# An antibody Fv against Sm protein F

An asparagine sits among the acidic residues at the C-terminal end of Sm protein F, from a fungus of uncertain classification (Fungi incertae sedis). The starting antibody meets it with heavy-chain loops, while the light chain lies across neighboring strands. Every structure and binding effect described here is predicted by computation, not measured.

Target sequence: MAGGIVAINPKPFLESNKGKALLVKLKWGQEYKGLLQSFDSYMNILLANAEEYMDGNSCGMLGEVLIRCNNVLYIREIDENLMEE

Starting design: VH: DVQLQESGPSLVKPSQTLSLTCSVTGDPRRARAWSWIRKFPGNRLEYMGYVTYRGRTNYNPSLKSRISITRDTSKNQYYLDLNSVTTEDTATYYCANRSLDYWGQGTLVTVSA VL: DIVLTQSPATLSVTPGNSVSLSCRASQSIGGLLHWYQQKSHESPRLLIKFADRLESGIPSRFSGSGSGTDFTLSINSVETEDFGMYFCQQLLTNPRTFGGGTKLEIK

A model of the two together, with the target as the first chain:
């Protein structure tokens, strides 16, 4: 069944990816690539070494970035070594 | 297998520019970022910075006025230039990937009159 | 910059005994800390990622623990091949600073 995904509990994903590089896509088009530093029970996300991207282009290093869960479109794991892909 | 090899002069005079090359082989994925790290006498490590495949850089602020990291993606080579060196820049210089799980063997550069 | 203080500077151990190496950060870094080993005439080797995740190919006698400011690398039953330098590195801020190292040597 293609594309049929039941609602996924994001907490196990975030727990398994603590410290790892993530891409966090916002509903408004921004992407943040950084290391998952922490998250809370509301799935707000703190990234370290975070870099902002718009349309695939870097907009600069931001350091630590707190992302409110209500702004998140999706999250996926990335390879820190391949961030410009 | 990813292989990294540093090359360049082993002796540089004070006030000159230290220039090193990192040659990368065995990496079929070209969109990587590469770092330079140095180890001083006395075993202190210093992260110097990185350059991405597309040429973006991130430098240690303590070196920002003197450092330049560049690349030639056609040769899969990455270059370190450190200007205005002093004897305090004497160190073993390593290139590595951004996550530091692959390192070159290192090259000792001595800065001496 | 975040300062990492490693202690002791030198640790002498008889092979077969267990040891613990300390790394203390000047501010909380969560779990964003790596451990490296460097033997004589070799390049650094990544041992532990993110405080406690053993890198592939590293013997299970190595383990890491800690969070926040205090971190420990443990070596259970030290082998002769384990002697050398050990460094911690923080990943929270750029530059990703290293600790001053601990030399593990034969007693």
């Amino acid at each position: 069944m293609a594309g049929g995904i039941v609602a996924i509990n994001p907490k196990p994903f975030l727990e398994s990816n603590k410290g790892k590089a993530l891409l966090v896509k916002l509903k408004w088009g921004q992407e943040y690539k950084g290391l998952l530093q922490s998250f809370d029970s509301y799935m707000n996300i703190l990234l370290a070494n975070a870099e902002e991207y718009m349309d695939g282009n870097s907009c600069g290093m931001l350091g630590e970035v707190l992302i409110r869960c209500n702004n998140v479109l999706y999250i996926r794991e990335i390879d820190e070594n391949l961030m410009e892909e | 297998d990813v292989q990294l090899q540093e090359s360049g002069p082993s002796l540089v005079k004070p006030s000159q520019t230290l220039s090193l090359t990192c040659s990368v082989t065995g990496d079929p994925r070209r969109a990587r970022a590469w770092s330079w790290i140095r180890k001083f006498p006395g075993n202190r490590l210093e992260y110097m910075g990185y350059v991405t495949y597309r040429g973006r850089t991130n430098y240690n602020p303590s070196l920002k006025s003197r450092i330049s990291i560049t690349r030639d993606t056609s040769k899969n080579q990455y270059y370190l230039d450190l200007n205005s060196v002093t004897t305090e820049d004497t160190a073993t210089y390593y290139c590595a990937n951004r996550s530091l799980d692959y390192w070159g063997q290192g090259t000792l550069v001595t800065v001496s009159a | 910059d975040i300062v990492l203080t490693q202690s002791p500077a030198t640790l002498s151990v008889t092979p077969g005994n267990s040891v613990s190496l300390s790394c203390r950060a000047s501010q909380s870094i969560g779990g964003l800390l790596h451990w490296y080993q460097q033997k004589s005439h070799e390049s650094p080797r990544l041992l532990i990622k993110f405080a406690d995740r053993l890198e592939s190919g590293i013997p299970s006698r190595f383990s890491g623990s800690g969070s926040g400011t205090d971190f420990t690398l443990s070596i259970n039953s030290v082998e002769t091949e384990d002697f050398g330098m050990y460094f911690c590195q923080q990943l929270l801020t750029n530059p990703r600073t290293f600790g001053g190292g601990t030399k593990l040597e034969i007693k």

Binder residues carry H: for the heavy chain or L: for the light chain, and target residues have no prefix. Numbering is sequential along each chain and follows no antibody scheme.

The asparagine, Asn81, lies between CDR-H1 and CDR-H3, and CDR-H2 meets Glu84 further along the tail. Each round tests script-chosen substitutions on the working design, the best one so far.

## The light-chain edge and the acidic tail

Round 1 changes L:arginine 53 to asparagine, and the calculation strongly disfavors it. The CDR-L2 arginine hydrogen-bonds to the Lys18 backbone, although it lies near the like-charged Lys20. The variant cannot be placed reliably on the target, so the arginine's reach may matter more than any repulsion.

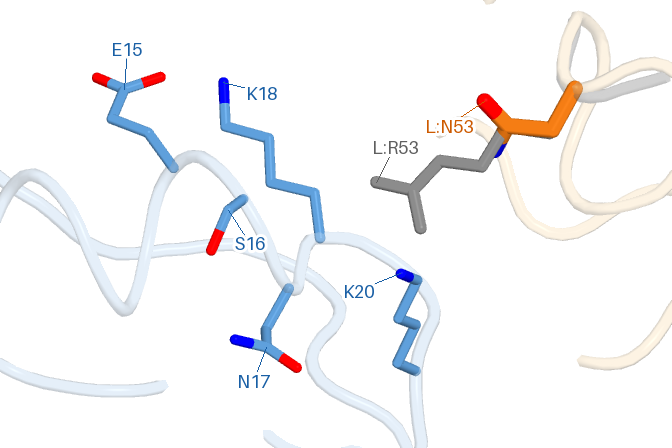
L:arginine 53 (old side chain, gray) to asparagine (new, orange), with target residues including Ser16, Lys18 and Lys20 in blue. Dashes in these pictures mark polar contacts in a single prediction; the text follows the consensus of the predictions, so the two can differ.

In round 2, H:arginine 54 to methionine is strongly disfavored. This CDR-H2 arginine rests against Glu84 and exchanges hydrogen bonds with it, whereas the variant has no dependable binding geometry. Methionine keeps much of the length, which suggests that charge or hydrogen bonding is what suits the acidic tail.

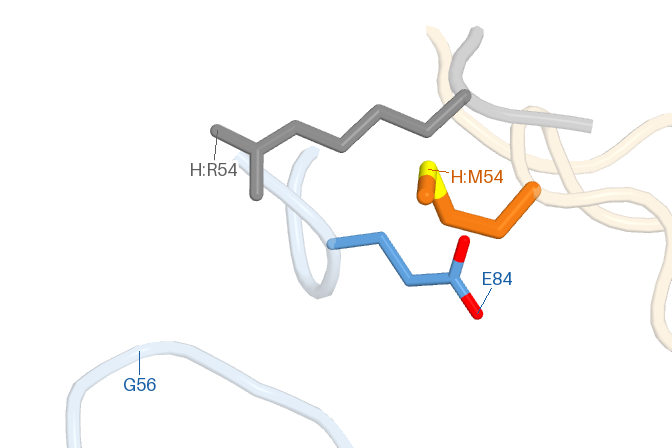
H:arginine 54 to methionine, with Gly56 and Glu84.

Round 3 takes H:arginine 32 to serine, which the calculation disfavors. The arginine lies against Leu82 from CDR-H1, and with serine the antibody's placement becomes uncertain. Serine is probably too short to cover that leucine.

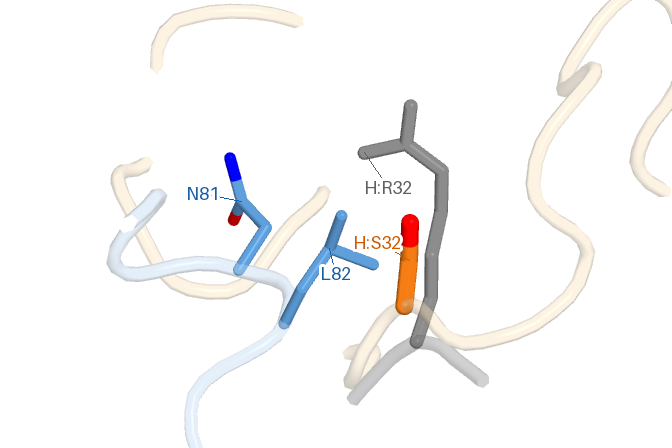
H:arginine 32 to serine, beside Asn81 and Leu82.

Round 4 combines H:arginine 54 to glutamine with H:asparagine 97 to glycine, and the pair is heavily disfavored. The original residues contact Glu84 and Asn81, respectively, and no trustworthy complex emerges without them. Losing the arginine could be enough, given round 2, but the glycine's share cannot be separated.

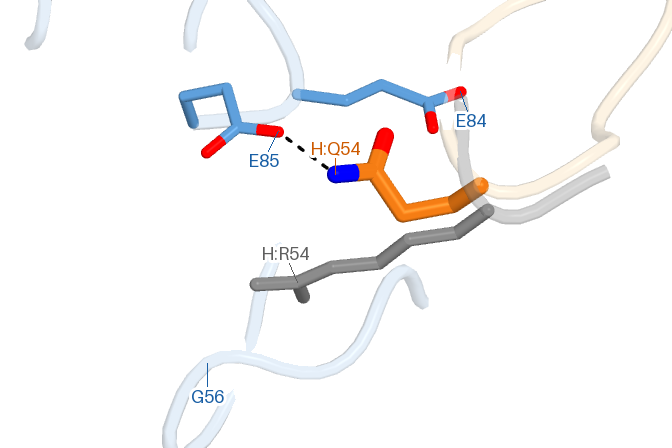
H:arginine 54 to glutamine, with Gly56, Glu84 and Glu85.

In round 5, H:threonine 52 to lysine is neither favored nor disfavored. The CDR-H2 threonine hydrogen-bonds to Glu84. Lysine stays against Glu84 but instead forms a salt bridge with Glu51 and a hydrogen bond to Tyr53. Losses nearby, including the bond from H:Arg54 to the Glu84 backbone, may cancel those gains. Threonine stays.

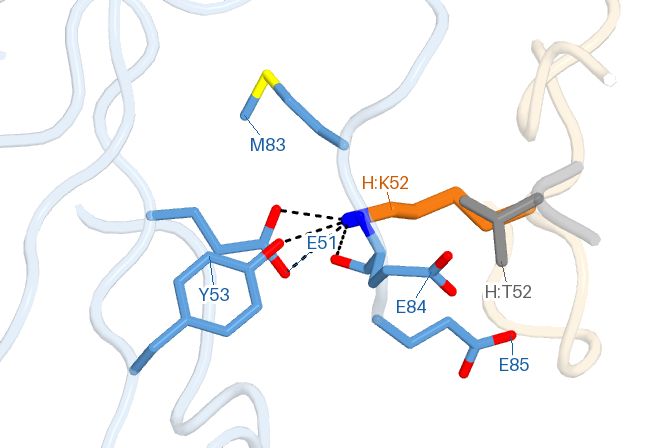
H:threonine 52 to lysine, among Glu51, Tyr53 and Glu84.

Round 6 changes H:arginine 29 to leucine and is strongly disfavored. The CDR-H1 arginine only grazes Leu82, which does not explain why the variant lacks a reliable placement. Longer-range attraction to the acidic tail is one possibility.

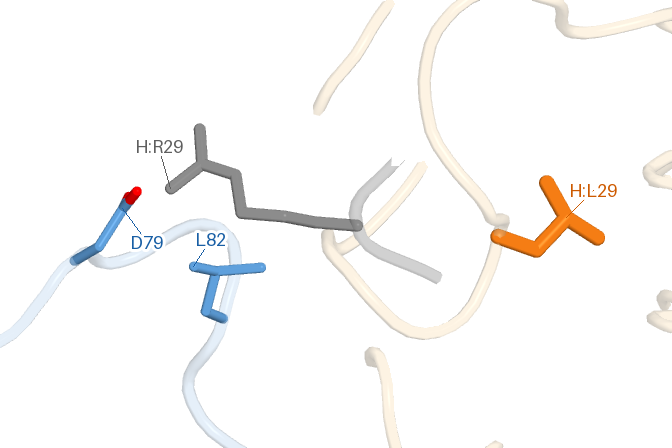
H:arginine 29 to leucine, overlaid on the earlier design's pose, with Asp79 and Leu82.

In round 7, H:arginine 56 to serine is disfavored. From CDR-H2, the arginine forms salt bridges with Glu51 and Glu84 and leans on Ser58. The variant's contacts are uncertain, but a short, neutral side chain is unlikely to link those carboxylates.

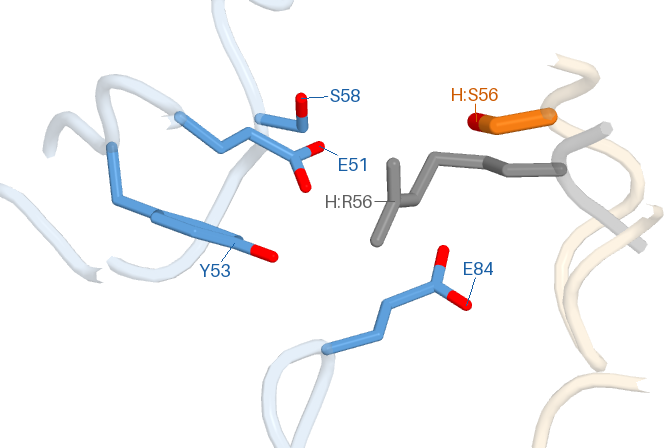
H:arginine 56 to serine, with Glu51, Tyr53, Ser58 and Glu84.

## The CDR3 loops and their neighbors

Round 8 changes H:asparagine 97 to serine, and the calculation favors it. The asparagine presses against Asn81 from CDR-H3, while serine hardly reaches it. CDR-H1 gains contact there: H:Ala31 settles against Asn81, and H:Arg32 makes a backbone-to-backbone hydrogen bond with it. The smaller residue may leave Asn81 room to seat between the loops. Serine enters the working design.

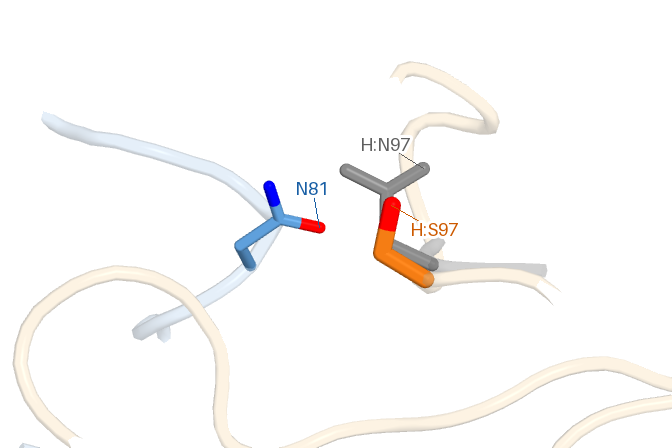
H:asparagine 97 to serine, beside Asn81.

Round 9, L:leucine 92 to lysine, is also favored. In CDR-L3, leucine touches Gln37 and bonds to Asn49 through its backbone. Lysine still makes a backbone bond to Asn49, but lies along Glu64 and forms a salt bridge with it. That charge pair is the likeliest reason for the gain, though heavy-chain contacts with the tail also shift. The lysine is carried forward.

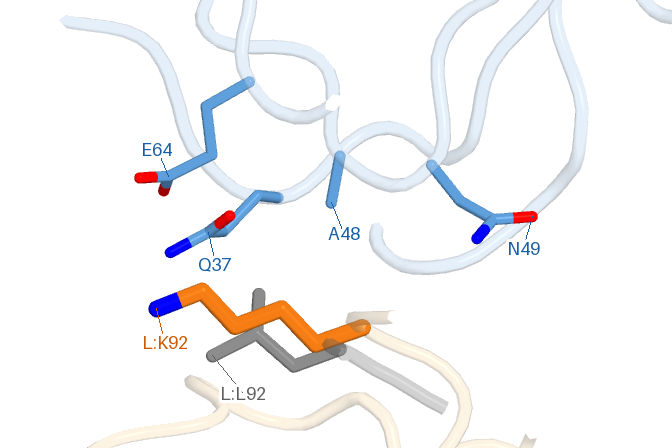
L:leucine 92 to lysine, with Gln37, Asn49 and Glu64.

Round 10 takes H:alanine 33 to isoleucine, and the calculation shows no clear preference. Both residues bond to the Asn81 backbone, and isoleucine adds packing against Asn81 and Met83. However, H:Arg32, H:Thr52 and H:Tyr53 lose interactions with Glu84, perhaps offsetting it. The working design keeps alanine.

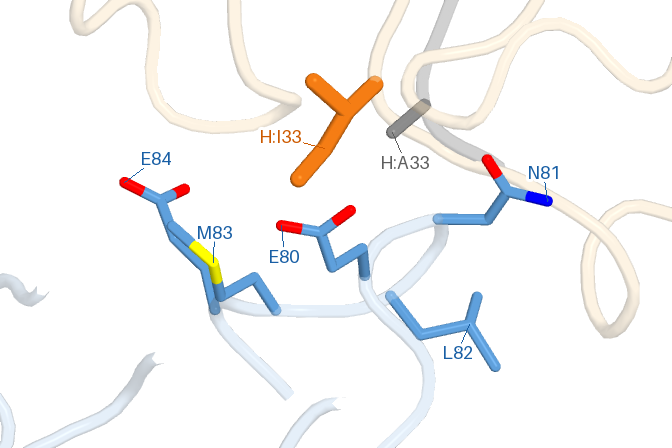
H:alanine 33 to isoleucine, with the stretch from Glu80 to Glu84.

In round 11, L:phenylalanine 50 to glutamate is disfavored by a wide margin. The CDR-L2 ring covers Gly19 and Lys20. Glutamate could in principle pair with that lysine, yet the variant finds no convincing arrangement on the target. This patch appears better served by a flat, nonpolar surface.

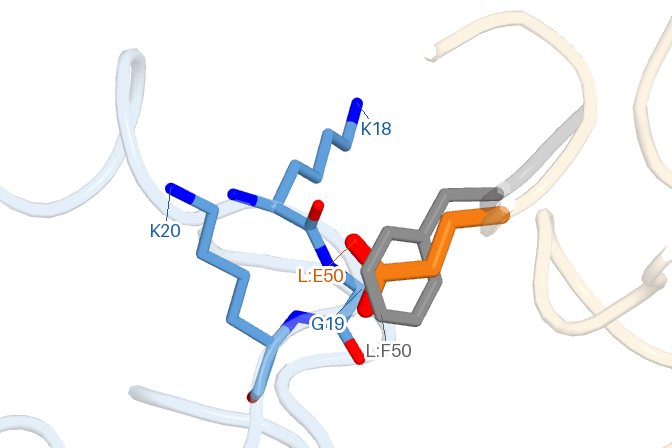
L:phenylalanine 50 to glutamate, overlaid on the earlier design's pose, with Lys18, Gly19 and Lys20.

Round 12 changes H:arginine 98 to isoleucine, which is strongly disfavored. Isoleucine preserves this CDR-H3 position's contact with Glu80 and backbone bond to Asn81, and adds packing against Asn81 and Met83. It cannot keep the salt bridge to Glu80, and some bonds to Glu84 disappear elsewhere. The extra nonpolar contact seems a poor exchange for charge pairing.

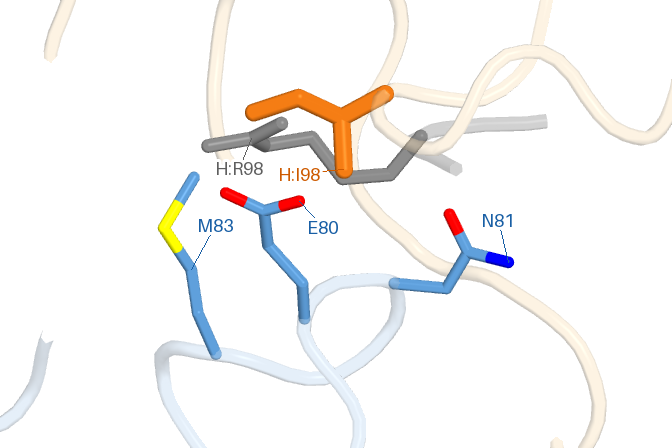
H:arginine 98 to isoleucine, with Glu80, Asn81 and Met83.

## The loops around Asn81

Round 13 pairs H:arginine 32 to lysine with H:serine 99 to threonine, and the calculation favors the combination. Lysine retains the backbone bond to Asn81 and the contact with Leu82, and rests against Glu84 without the former salt bridge. Threonine keeps serine's hydrogen bonds to Asn81 and adds packing, plausibly through its methyl group. H:Arg29 now touches Asn81, while H:Ala33 and H:Asp101 lose their bonds to it. Both substitutions join the working design, and neither can be credited alone.

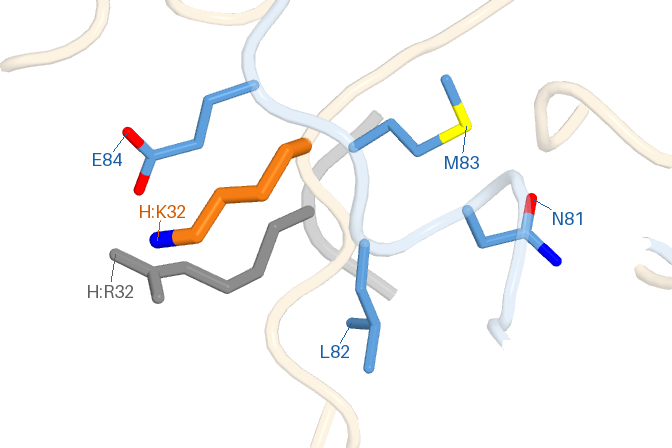
H:arginine 32 to lysine, with Asn81, Leu82 and Glu84.

Round 14 returns H:serine 97 to asparagine, and the reversal is disfavored. The larger side chain regains close contact with Asn81, but H:Arg29 and H:Ala31 lose theirs, with H:Arg29 pairing with Asp79 instead. Together with round 8, this suggests that bulk here competes with CDR-H1 for Asn81.

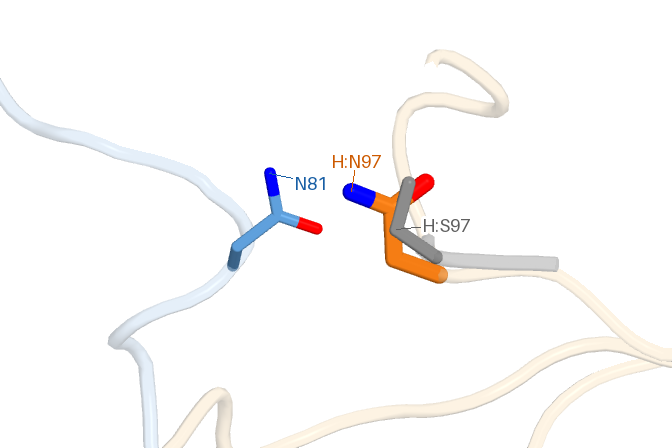
H:serine 97 to asparagine, beside Asn81.

In round 15, H:arginine 29 to lysine is disfavored. The arginine lies against Asn81 and Leu82, whereas lysine merely brushes Leu82. Since leucine is also disfavored here, neither nonpolar bulk nor charge alone seems to replace arginine's reach and broad guanidinium group.

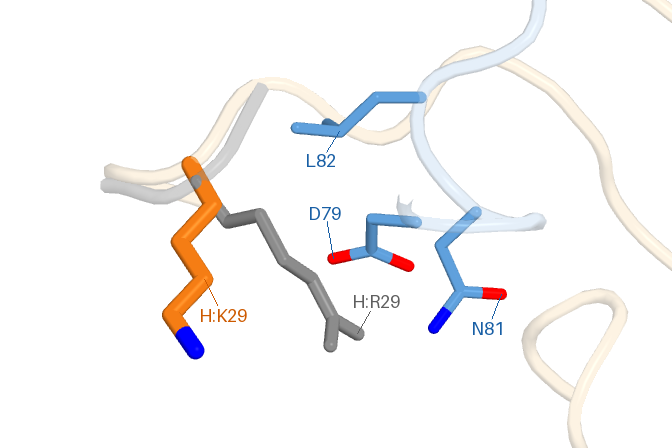
H:arginine 29 to lysine, with Asp79, Asn81 and Leu82.

## CDR-L2 near Lys18

Round 16 changes L:aspartate 52 to glutamine, and the calculation strongly disfavors it. Neither residue makes a lasting contact with the target. Elsewhere, L:Arg53 comes against Lys20 and H:Arg29 leaves Asn81, but these shifts do not clearly explain so large an effect.

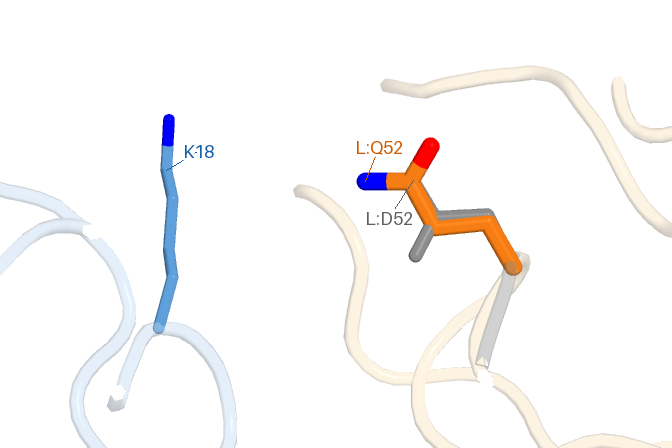
L:aspartate 52 to glutamine, with Lys18.

## The whole interface

The best design is the one from round 13, which the calculation strongly favors over the start. It carries H:arginine 32 to lysine, H:asparagine 97 to serine, H:serine 99 to threonine and L:leucine 92 to lysine, and its interface is predicted with confidence.

Final design: VH: DVQLQESGPSLVKPSQTLSLTCSVTGDPRRAKAWSWIRKFPGNRLEYMGYVTYRGRTNYNPSLKSRISITRDTSKNQYYLDLNSVTTEDTATYYCASRTLDYWGQGTLVTVSA VL: DIVLTQSPATLSVTPGNSVSLSCRASQSIGGLLHWYQQKSHESPRLLIKFADRLESGIPSRFSGSGSGTDFTLSINSVETEDFGMYFCQQLKTNPRTFGGGTKLEIK

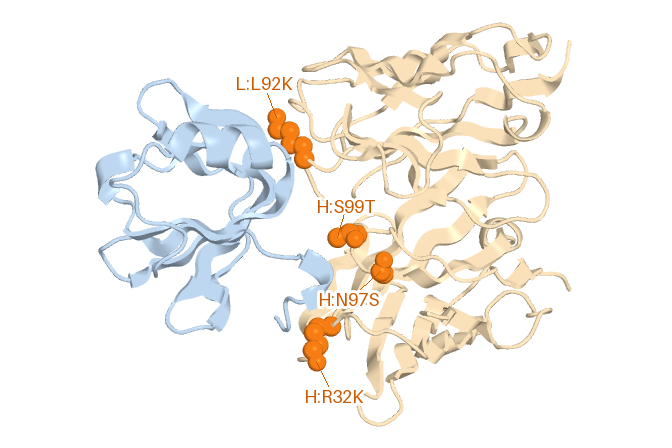
The final complex, with the target in pale blue, the binder in pale orange and side chains that differ from the start as orange spheres.

The predictions favor a binder that encloses Asn81 without crowding it. That means a small serine at H:97, backbone hydrogen bonds from H:32 and H:98, and arginine at H:29. A long, basic side chain at H:32 covers Leu82, and lysine there is favored together with threonine at H:99.

Around this center, the predictions favor positive charges placed against the target's acids: H:Arg98 at Glu80, H:Arg54 at Glu84, H:Arg56 at Glu51 and L:Lys92 at Glu64. L:Arg96 also pairs with Glu80, though no round tests it. The patch from Lys18 to Lys20 appears to want an aromatic ring at L:50 and a long hydrogen-bond donor at L:53.

Added charge at H:52 and added bulk at H:33 bring no predicted benefit. The substitutions to avoid are those that neutralize the interface arginines, put an acid in place of L:Phe50 or restore asparagine at H:97. L:Asp52 is also best kept, even though it has no steady partner on the target.